The target was a protein chain from a bacterial ABC transporter, possibly a single domain of it. Its binding site spanned a helix, neighbouring strands and nearby loops, and the binder was a nanobody, numbered here sequentially along its chain.

Target sequence: MDYQLVLQFRGDSLADYDAMVALEDELRLELGDTAHVDGHDVGSGETNIFIITADPVRTFRQSKVVLERERCLGAVTAAYRRVDGEDYFAIWPGGSAKGFKIA

Starting nanobody: EVQLVESGGGTVQPGGSLRLSCEVSGTTFRIIAMGWDRQAPGKQRELVATIDLFDDTTYADSVKGRFAISRDKDKNTVYLEMNNLKPEDTAVYYCDVFLVNVSTDESEDSWGQGTQVTVSS

Structure prediction before any mutation:
Amino acid sequence: MDYQLVLQFRGDSLADYDAMVALEDELRLELGDTAHVDGHDVGSGETNIFIITADPVRTFRQSKVVLERERCLGAVTAAYRRVDGEDYFAIWPGGSAKGFKIA
Amino acid sequence: EVQLVESGGGTVQPGGSLRLSCEVSGTTFRIIAMGWDRQAPGKQRELVATIDLFDDTTYADSVKGRFAISRDKDKNTVYLEMNNLKPEDTAVYYCDVFLVNVSTDESEDSWGQGTQVTVSS
Repeated sequence: MDYQLVLQFRGDSLADYDAMVALEDELRLELGDTAHVDGHDVGSGETNIFIITADPVRTFRQSKVVLERERCLGAVTAAYRRVDGEDYFAIWPGGSAKGFKIA
Repeated sequence: EVQLVESGGGTVQPGGSLRLSCEVSGTTFRIIAMGWDRQAPGKQRELVATIDLFDDTTYADSVKGRFAISRDKDKNTVYLEMNNLKPEDTAVYYCDVFLVNVSTDESEDSWGQGTQVTVSS
């Protein structure tokens, strides 16, 4: 069963497009074969990085290492959904699943 | 303030079975996912099995078909049924959880102290 994990950054929390691409590359290195960094979406005051994974909580815990190292964890909201579903479950910084949306 | 207590480890012969349990206790929390990792002497800690909010499970390839993870939501307990045990399964098994503290709405990781499983003839 595959899930979409979303790492959502406020629009002013990543410096520019190059910083986002560098972060994606660091995530790909850390996650290796365990998850697939599927792309990103920029707009409406936010940036979203999408990761396809069979274990979204473990994938987030691995990603957290990168986010802490790059000093951007404080700007991240993380949530996941089944790839064939519509309901997001927020997992970071807290569990307010019903409040998470992609703009 | 959250405590994890693993039990059910021990020594068995190859082909034997064990059932591990991990009870999560403490103040108010909501469990998002639970799982088991293991660490053999001189090796890196590795994933064994996980179970999430939807009761969807994942397993390491080395244990598929032999191990089964399950949980009891009423008791906040996760189990690992281990069948057809092999010497390679010898390790300290750690329970882990990812949870939300309901009072602070903050997510956190928590790990147990581990329980020894030894498979030898």

On the target, the helix presented Val57, Arg58, Phe60, Arg61 and Lys64, the strands Tyr3, Tyr80, Arg82 and Phe89 through Trp92, and the loops Asp55 and Pro93 through Gly95. All structures and outcomes below were computed, and none was tested experimentally. Each mutant was made from, and compared with, the best nanobody up to that point, called the parent sequence.

Leucine 53 to isoleucine with phenylalanine 98 to isoleucine, checked in silico, looked like a downgrade. The mutant could not be placed reliably on the target. In the parent sequence, Leu53 in CDR2 only grazed the target's Tyr80, whereas Phe98 in CDR3 lay against the target's Val57, Phe60, Arg61 and Ile91. Losing that broad ring seemed the likelier cause, although the mutations were not separated.

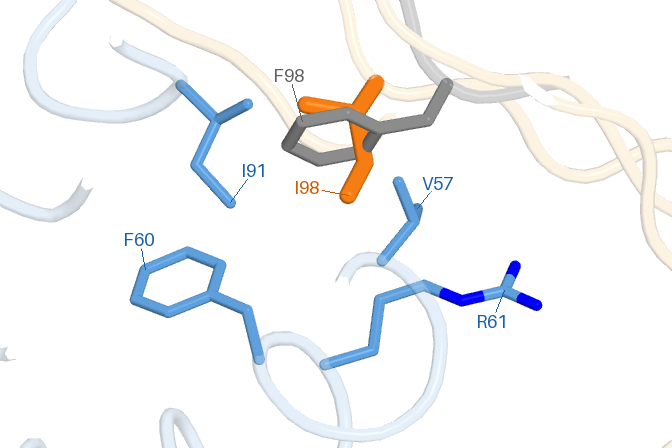
Phenylalanine 98 to isoleucine near the target's Val57, Phe60, Arg61 and Ile91, with the old side chain gray, the new one orange and target residues blue. Dashes in these pictures mark polar contacts in a single prediction; only those that persist from model to model count as bonds in the text.

All told, the threonine 50 to asparagine mutant was predicted to bind no differently. Both side chains at this CDR2 position donated a hydrogen bond to the target's Asp55, which may explain the tie. The nanobody's Phe54 lost contact with the target's Tyr3 at no evident cost.

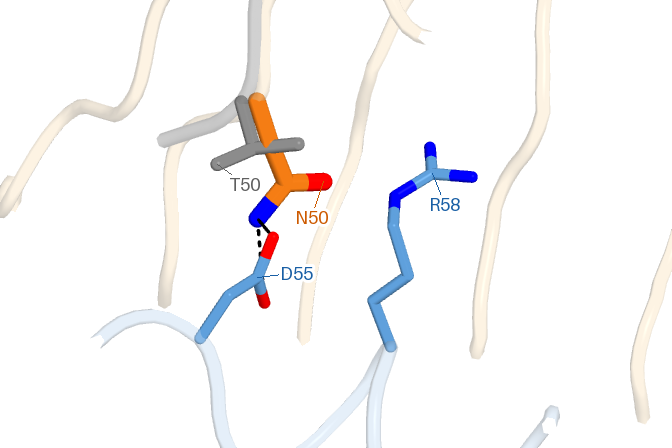
Threonine 50 to asparagine beside the target's Asp55 and Arg58.

Threonine 58 to asparagine with glutamate 106 to arginine was likely an improvement, and the pair entered the parent sequence. In CDR2, Thr58 had rested against the target's Asp55, while the amide of Asn58 hydrogen bonded to the backbone of the target's Ala54. CDR3 position 106 only brushed the target's Pro93 and Gly94 with either charge. The new bond offered a plausible explanation, but the charge reversal could also have contributed.

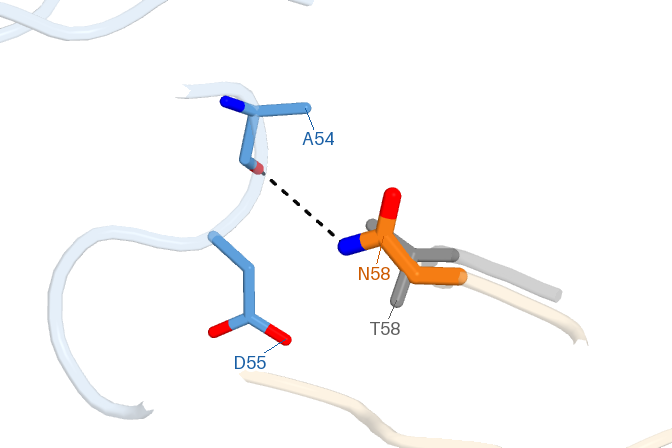
Threonine 58 to asparagine beside the target's Ala54 and Asp55.

For threonine 50 to leucine with leucine 53 to phenylalanine, the predicted outcome was a loss of affinity. Leu50 could not hydrogen bond to the target's Asp55 and hardly reached it. Phe53 met the target's Phe89, where leucine had made no lasting contact. Elsewhere, the nanobody's Val97 backbone gained a hydrogen bond to the target's Arg61, while Arg30 in CDR1 lost one to the target's Gly95. Alongside the tolerated asparagine, this suggested that position 50 favored a hydrogen bond donor.

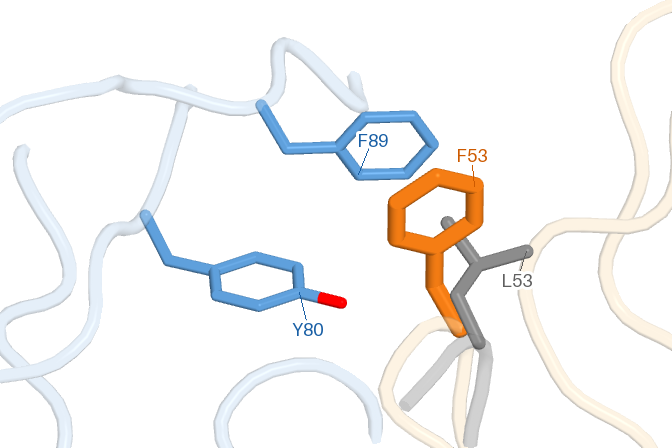
Leucine 53 to phenylalanine near the target's Tyr80 and Phe89.

Given aspartate 96 to asparagine, valine 97 to threonine, phenylalanine 98 to tyrosine and aspartate 109 to serine, binding was expected to be greatly diminished. No dependable complex emerged. In the parent's CDR3, Asp96 had formed a salt bridge with the target's Arg61, Asp109 had paired with both Arg61 and Lys64, and Val97 had skimmed Arg61. Removing two acids facing a basic helix may have been costly, as may adding a hydroxyl to the closely packed ring at 98.

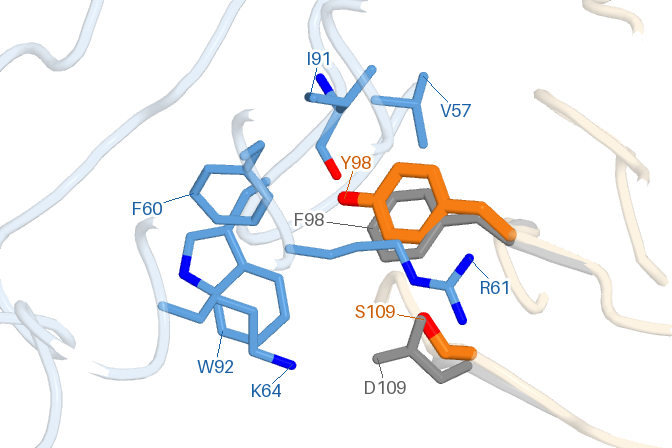
Phenylalanine 98 to tyrosine and aspartate 109 to serine, laid onto the parent's pose, with the target's Val57, Phe60, Arg61, Lys64, Ile91 and Trp92.

Arginine 30 to lysine, aspartate 56 to glycine, phenylalanine 98 to leucine and valine 100 to isoleucine, checked together in silico, looked like a step down. Lys30 dropped the hydrogen bond to the target's Gly95 backbone, and Gly56 in CDR2 gave up a hydrogen bond to the target's Tyr3 and a salt bridge with its Arg82. Leu98 retained only Val57 among the ring's target partners, while Ile100 in CDR3 sat against the target's Gly95 as valine had. Any of these losses could have outweighed the contacts gained by the nanobody's Thr50 and Val97.

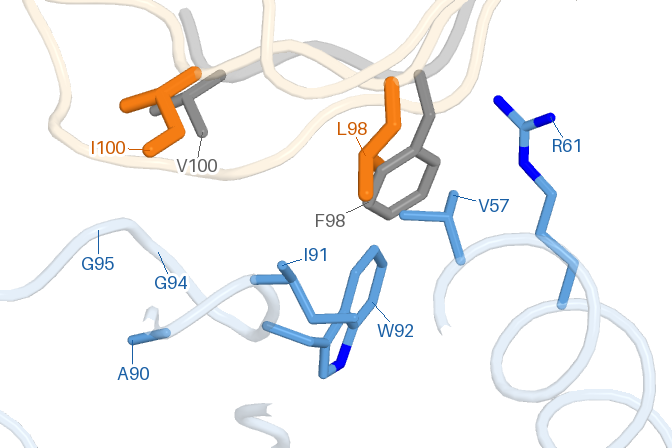
Phenylalanine 98 to leucine and valine 100 to isoleucine, with the target's Val57, Arg61, Ile91, Trp92 and Gly95.

Overall, the mutant combining isoleucine 32 to phenylalanine and aspartate 96 to tyrosine was predicted to bind far more weakly. Its position on the target was left uncertain. Ile32 in CDR1 had packed against the target's Ile91, and Asp96 had paired with the target's Arg61. Either bulky ring may have crowded the interface.

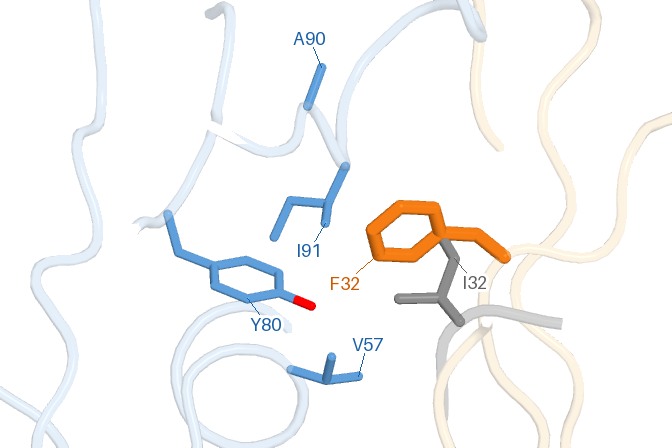
Isoleucine 32 to phenylalanine near the target's Val57, Tyr80, Ala90 and Ile91.

Isoleucine 32 to leucine, aspartate 56 to isoleucine, arginine 106 to leucine and serine 107 to isoleucine were, together, likely a wash. Leu32 stayed against the target's Ile91, Ile56 traded polar bonds for packing against the target's Tyr3 and Tyr80, and Leu106 made no lasting contact. Ser107 in CDR3 had hydrogen bonded to the target's backbone at Ile91 and Pro93, whereas Ile107 nestled among the target's Phe60, Lys64, Leu73 and Trp92. The nanobody shifted, breaking the salt bridge from framework Asp37 to the target's Arg58. New hydrophobic contacts apparently balanced the losses.

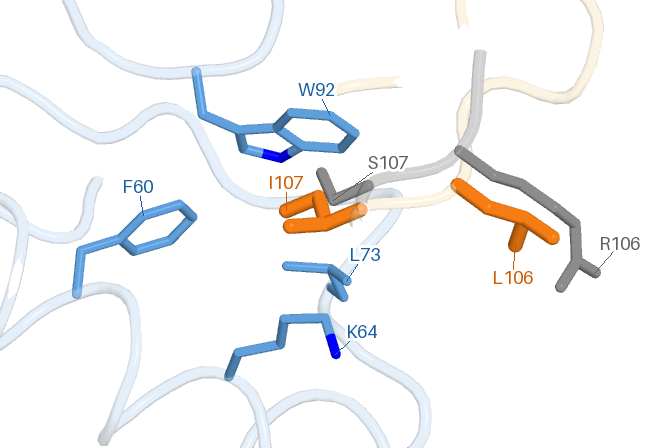
Serine 107 to isoleucine and arginine 106 to leucine, with the parent laid onto the new pose, near the target's Phe60, Lys64, Leu73 and Trp92.

For aspartate 52 to leucine with valine 100 to isoleucine, the prediction was a gain of affinity, and both were carried forward. Asp52 in CDR2 had hydrogen bonded to the target's Tyr3, while Leu52 packed against that ring and the target's Pro56 and Val57. Position 100 kept its contact with the target's Gly95. A hydrocarbon probably suited this largely nonpolar patch better than a charge did, though leucine was not tested alone. The gain came despite the nanobody's Arg30 losing its bond to Gly95 and Phe54 leaving the target's Tyr80.

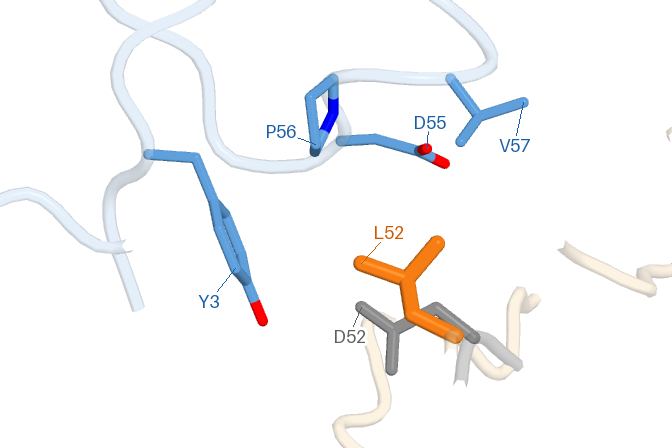
Aspartate 52 to leucine among the target's Tyr3, Asp55, Pro56 and Val57.

With aspartate 96 to glycine and arginine 106 to lysine, the model expected essentially unaltered binding. Gly96 forfeited salt bridges with the target's Arg58 and Arg61, and Lys106 stayed at the fringe near the target's Pro93 and Gly94. The contacts did not explain the tie, but it suggested that losing Asp96 alone could not account for the earlier large drops.

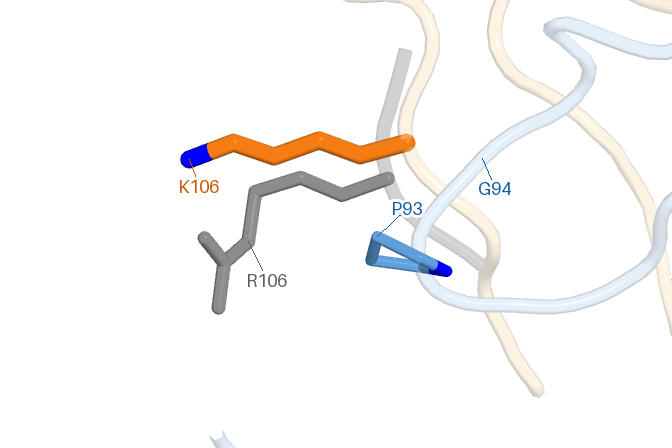
Arginine 106 to lysine near the target's Pro93 and Gly94.

Aspartate 56 to phenylalanine, checked in silico, looked like a downgrade. The ring touched the target's Met1, Tyr3 and Arg82, but could form neither the hydrogen bond to Tyr3 nor the salt bridge with Arg82. The nanobody's Thr50 also stopped packing against the target's Asp55. Ring packing seemed a poor substitute for those polar bonds, although isoleucine had been tolerated here among other mutations in a shifted pose.

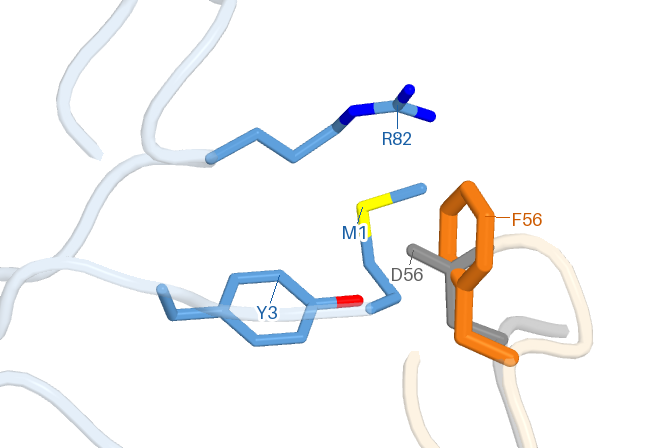
Aspartate 56 to phenylalanine beside the target's Met1, Tyr3 and Arg82.

All told, serine 107 to glycine with glutamate 108 to tyrosine was predicted to weaken binding sharply. The mutant found no convincing placement. Ser107 had held CDR3 against the target's Ile91, Trp92 and Pro93, while Glu108 had no consistent partner on the target. The loop may have been disturbed, but this pair could not show by which mutation.

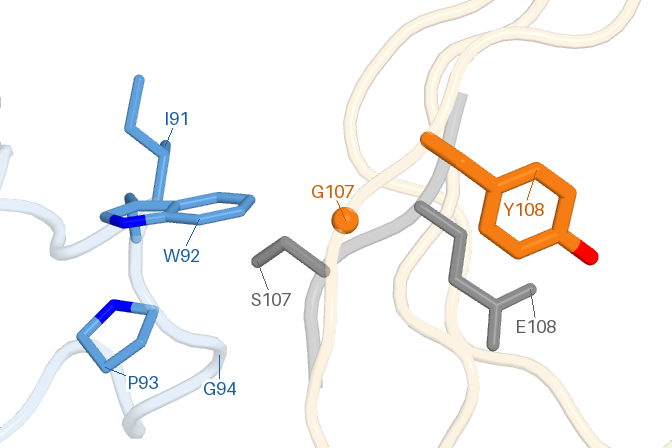
Serine 107 to glycine and glutamate 108 to tyrosine near the target's Ile91, Trp92, Pro93 and Gly94.

Leucine 53 to glutamate, leucine 99 to isoleucine, isoleucine 100 to asparagine and asparagine 101 to aspartate likely amounted to an improvement, and all joined the parent sequence. Of the new residues, only Asn100 steadily touched the target, at Gly95 as before. The nanobody's Phe98 gained contact with the target's Trp92, while Asn58 lost its bond to the target's Ala54. These small changes left the gain largely unexplained.

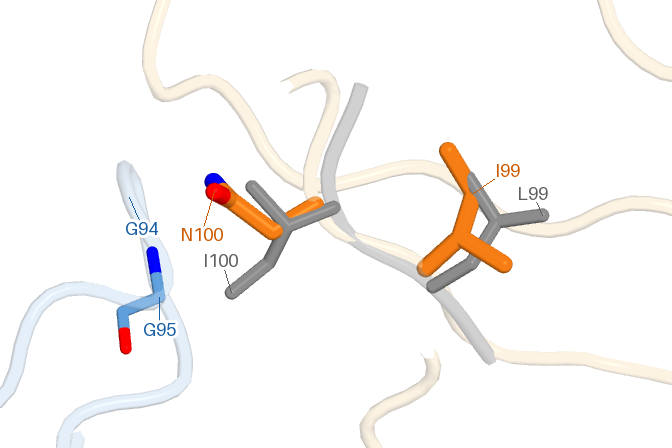
Isoleucine 100 to asparagine and leucine 99 to isoleucine near the target's Gly94 and Gly95.

For phenylalanine 54 to methionine, the computed outcome was higher affinity, and the mutation was kept. In the parent sequence, this CDR2 ring packed only against the target's Phe89, whereas methionine reached both Phe89 and Tyr80. The nanobody's Glu53 also settled against Phe89, and Arg30 gained a hydrogen bond to the target's Ala90 backbone. A flexible, nonpolar chain probably fitted these aromatics better than a rigid ring.

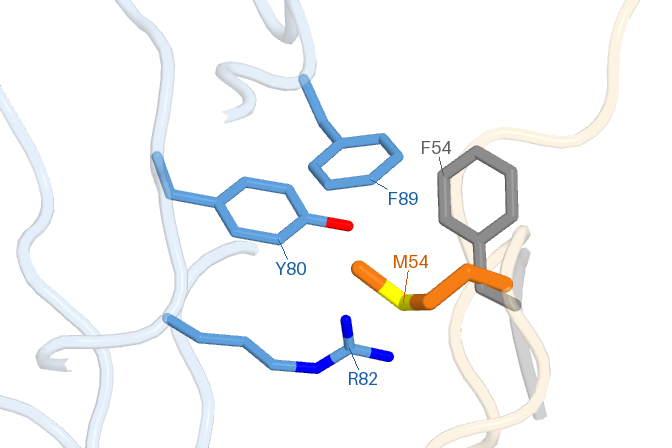
Phenylalanine 54 to methionine beside the target's Tyr80, Arg82 and Phe89.

Given leucine 52 to phenylalanine and phenylalanine 98 to tryptophan, the model expected diminished binding. Phe52 gained the target's Asp55 but lost its Tyr80. Trp98 kept the old ring's partners and added a hydrogen bond to the target's Ile91 backbone. However, the nanobody's Arg30 and Glu53 lost their contacts with the target's Ala90 and Phe89, so the extra bulk may have unsettled neighbouring residues.

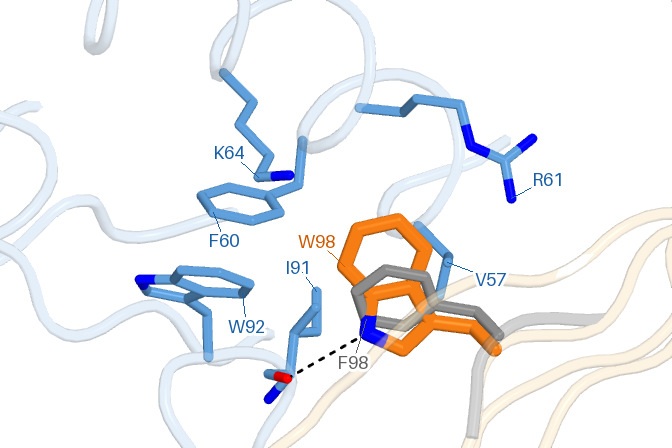
Phenylalanine 98 to tryptophan among the target's Val57, Phe60, Arg61, Lys64, Ile91 and Trp92.

Serine 107 to glycine, checked on its own in silico, looked like a wash. Glycine lost the contacts with the target's Ile91 and Trp92 but preserved the backbone-to-backbone hydrogen bond with its Pro93, which may have sufficed. The earlier large drop therefore probably involved tyrosine 108, alone or with the glycine, although the parent sequence had since changed.

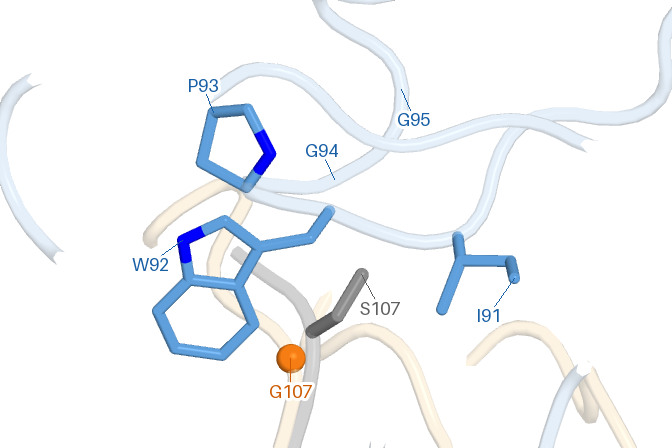
Serine 107 to glycine beside the target's Ile91, Trp92, Pro93, Gly94 and Gly95.

The best design overall was the methionine 54 mutant, which had a confidently modelled interface and was predicted to bind far better than the starting nanobody. It differed from the start by Leu52, Glu53, Met54, Asn58, Ile99, Asn100, Asp101 and Arg106.

Final nanobody: EVQLVESGGGTVQPGGSLRLSCEVSGTTFRIIAMGWDRQAPGKQRELVATILEMDDTNYADSVKGRFAISRDKDKNTVYLEMNNLKPEDTAVYYCDVFINDVSTDRSEDSWGQGTQVTVSS

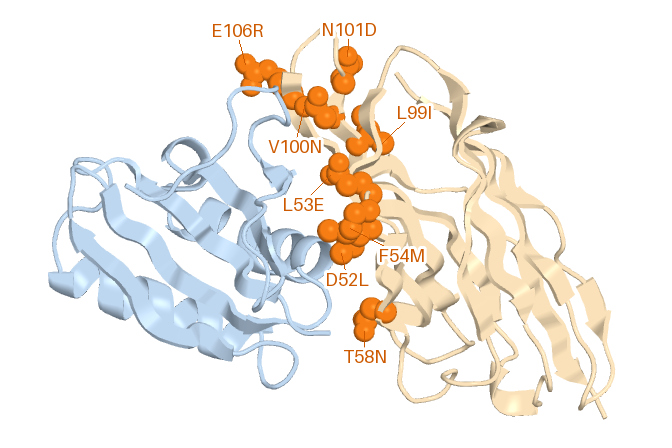
The final complex, with the target pale blue, the nanobody pale orange and side chains that differ from the start as orange spheres.

The predictions favored a binder with well-fitted nonpolar side chains at the centre: phenylalanine at 98 against the target's helix, Ile91 and Trp92, an aliphatic residue at 32 against Ile91, leucine at 52 against Tyr3, Pro56 and Val57, and methionine at 54 against Tyr80 and Phe89. Around these, they favored a hydrogen bond donor at 50 for the target's Asp55 and aspartate at 56 for its Tyr3 and Arg82. Binder acids at 37, 96 and 109 faced the target's basic helix, though not every salt bridge appeared essential, and positions 106 and 107 tolerated several side chains.

The changes to avoid were replacing Phe98, putting leucine at 50, and introducing larger aromatics at 32, 52, 56, 96 or 108. Of these, only position 56 was tested singly, so the others remained inferences from combined mutations.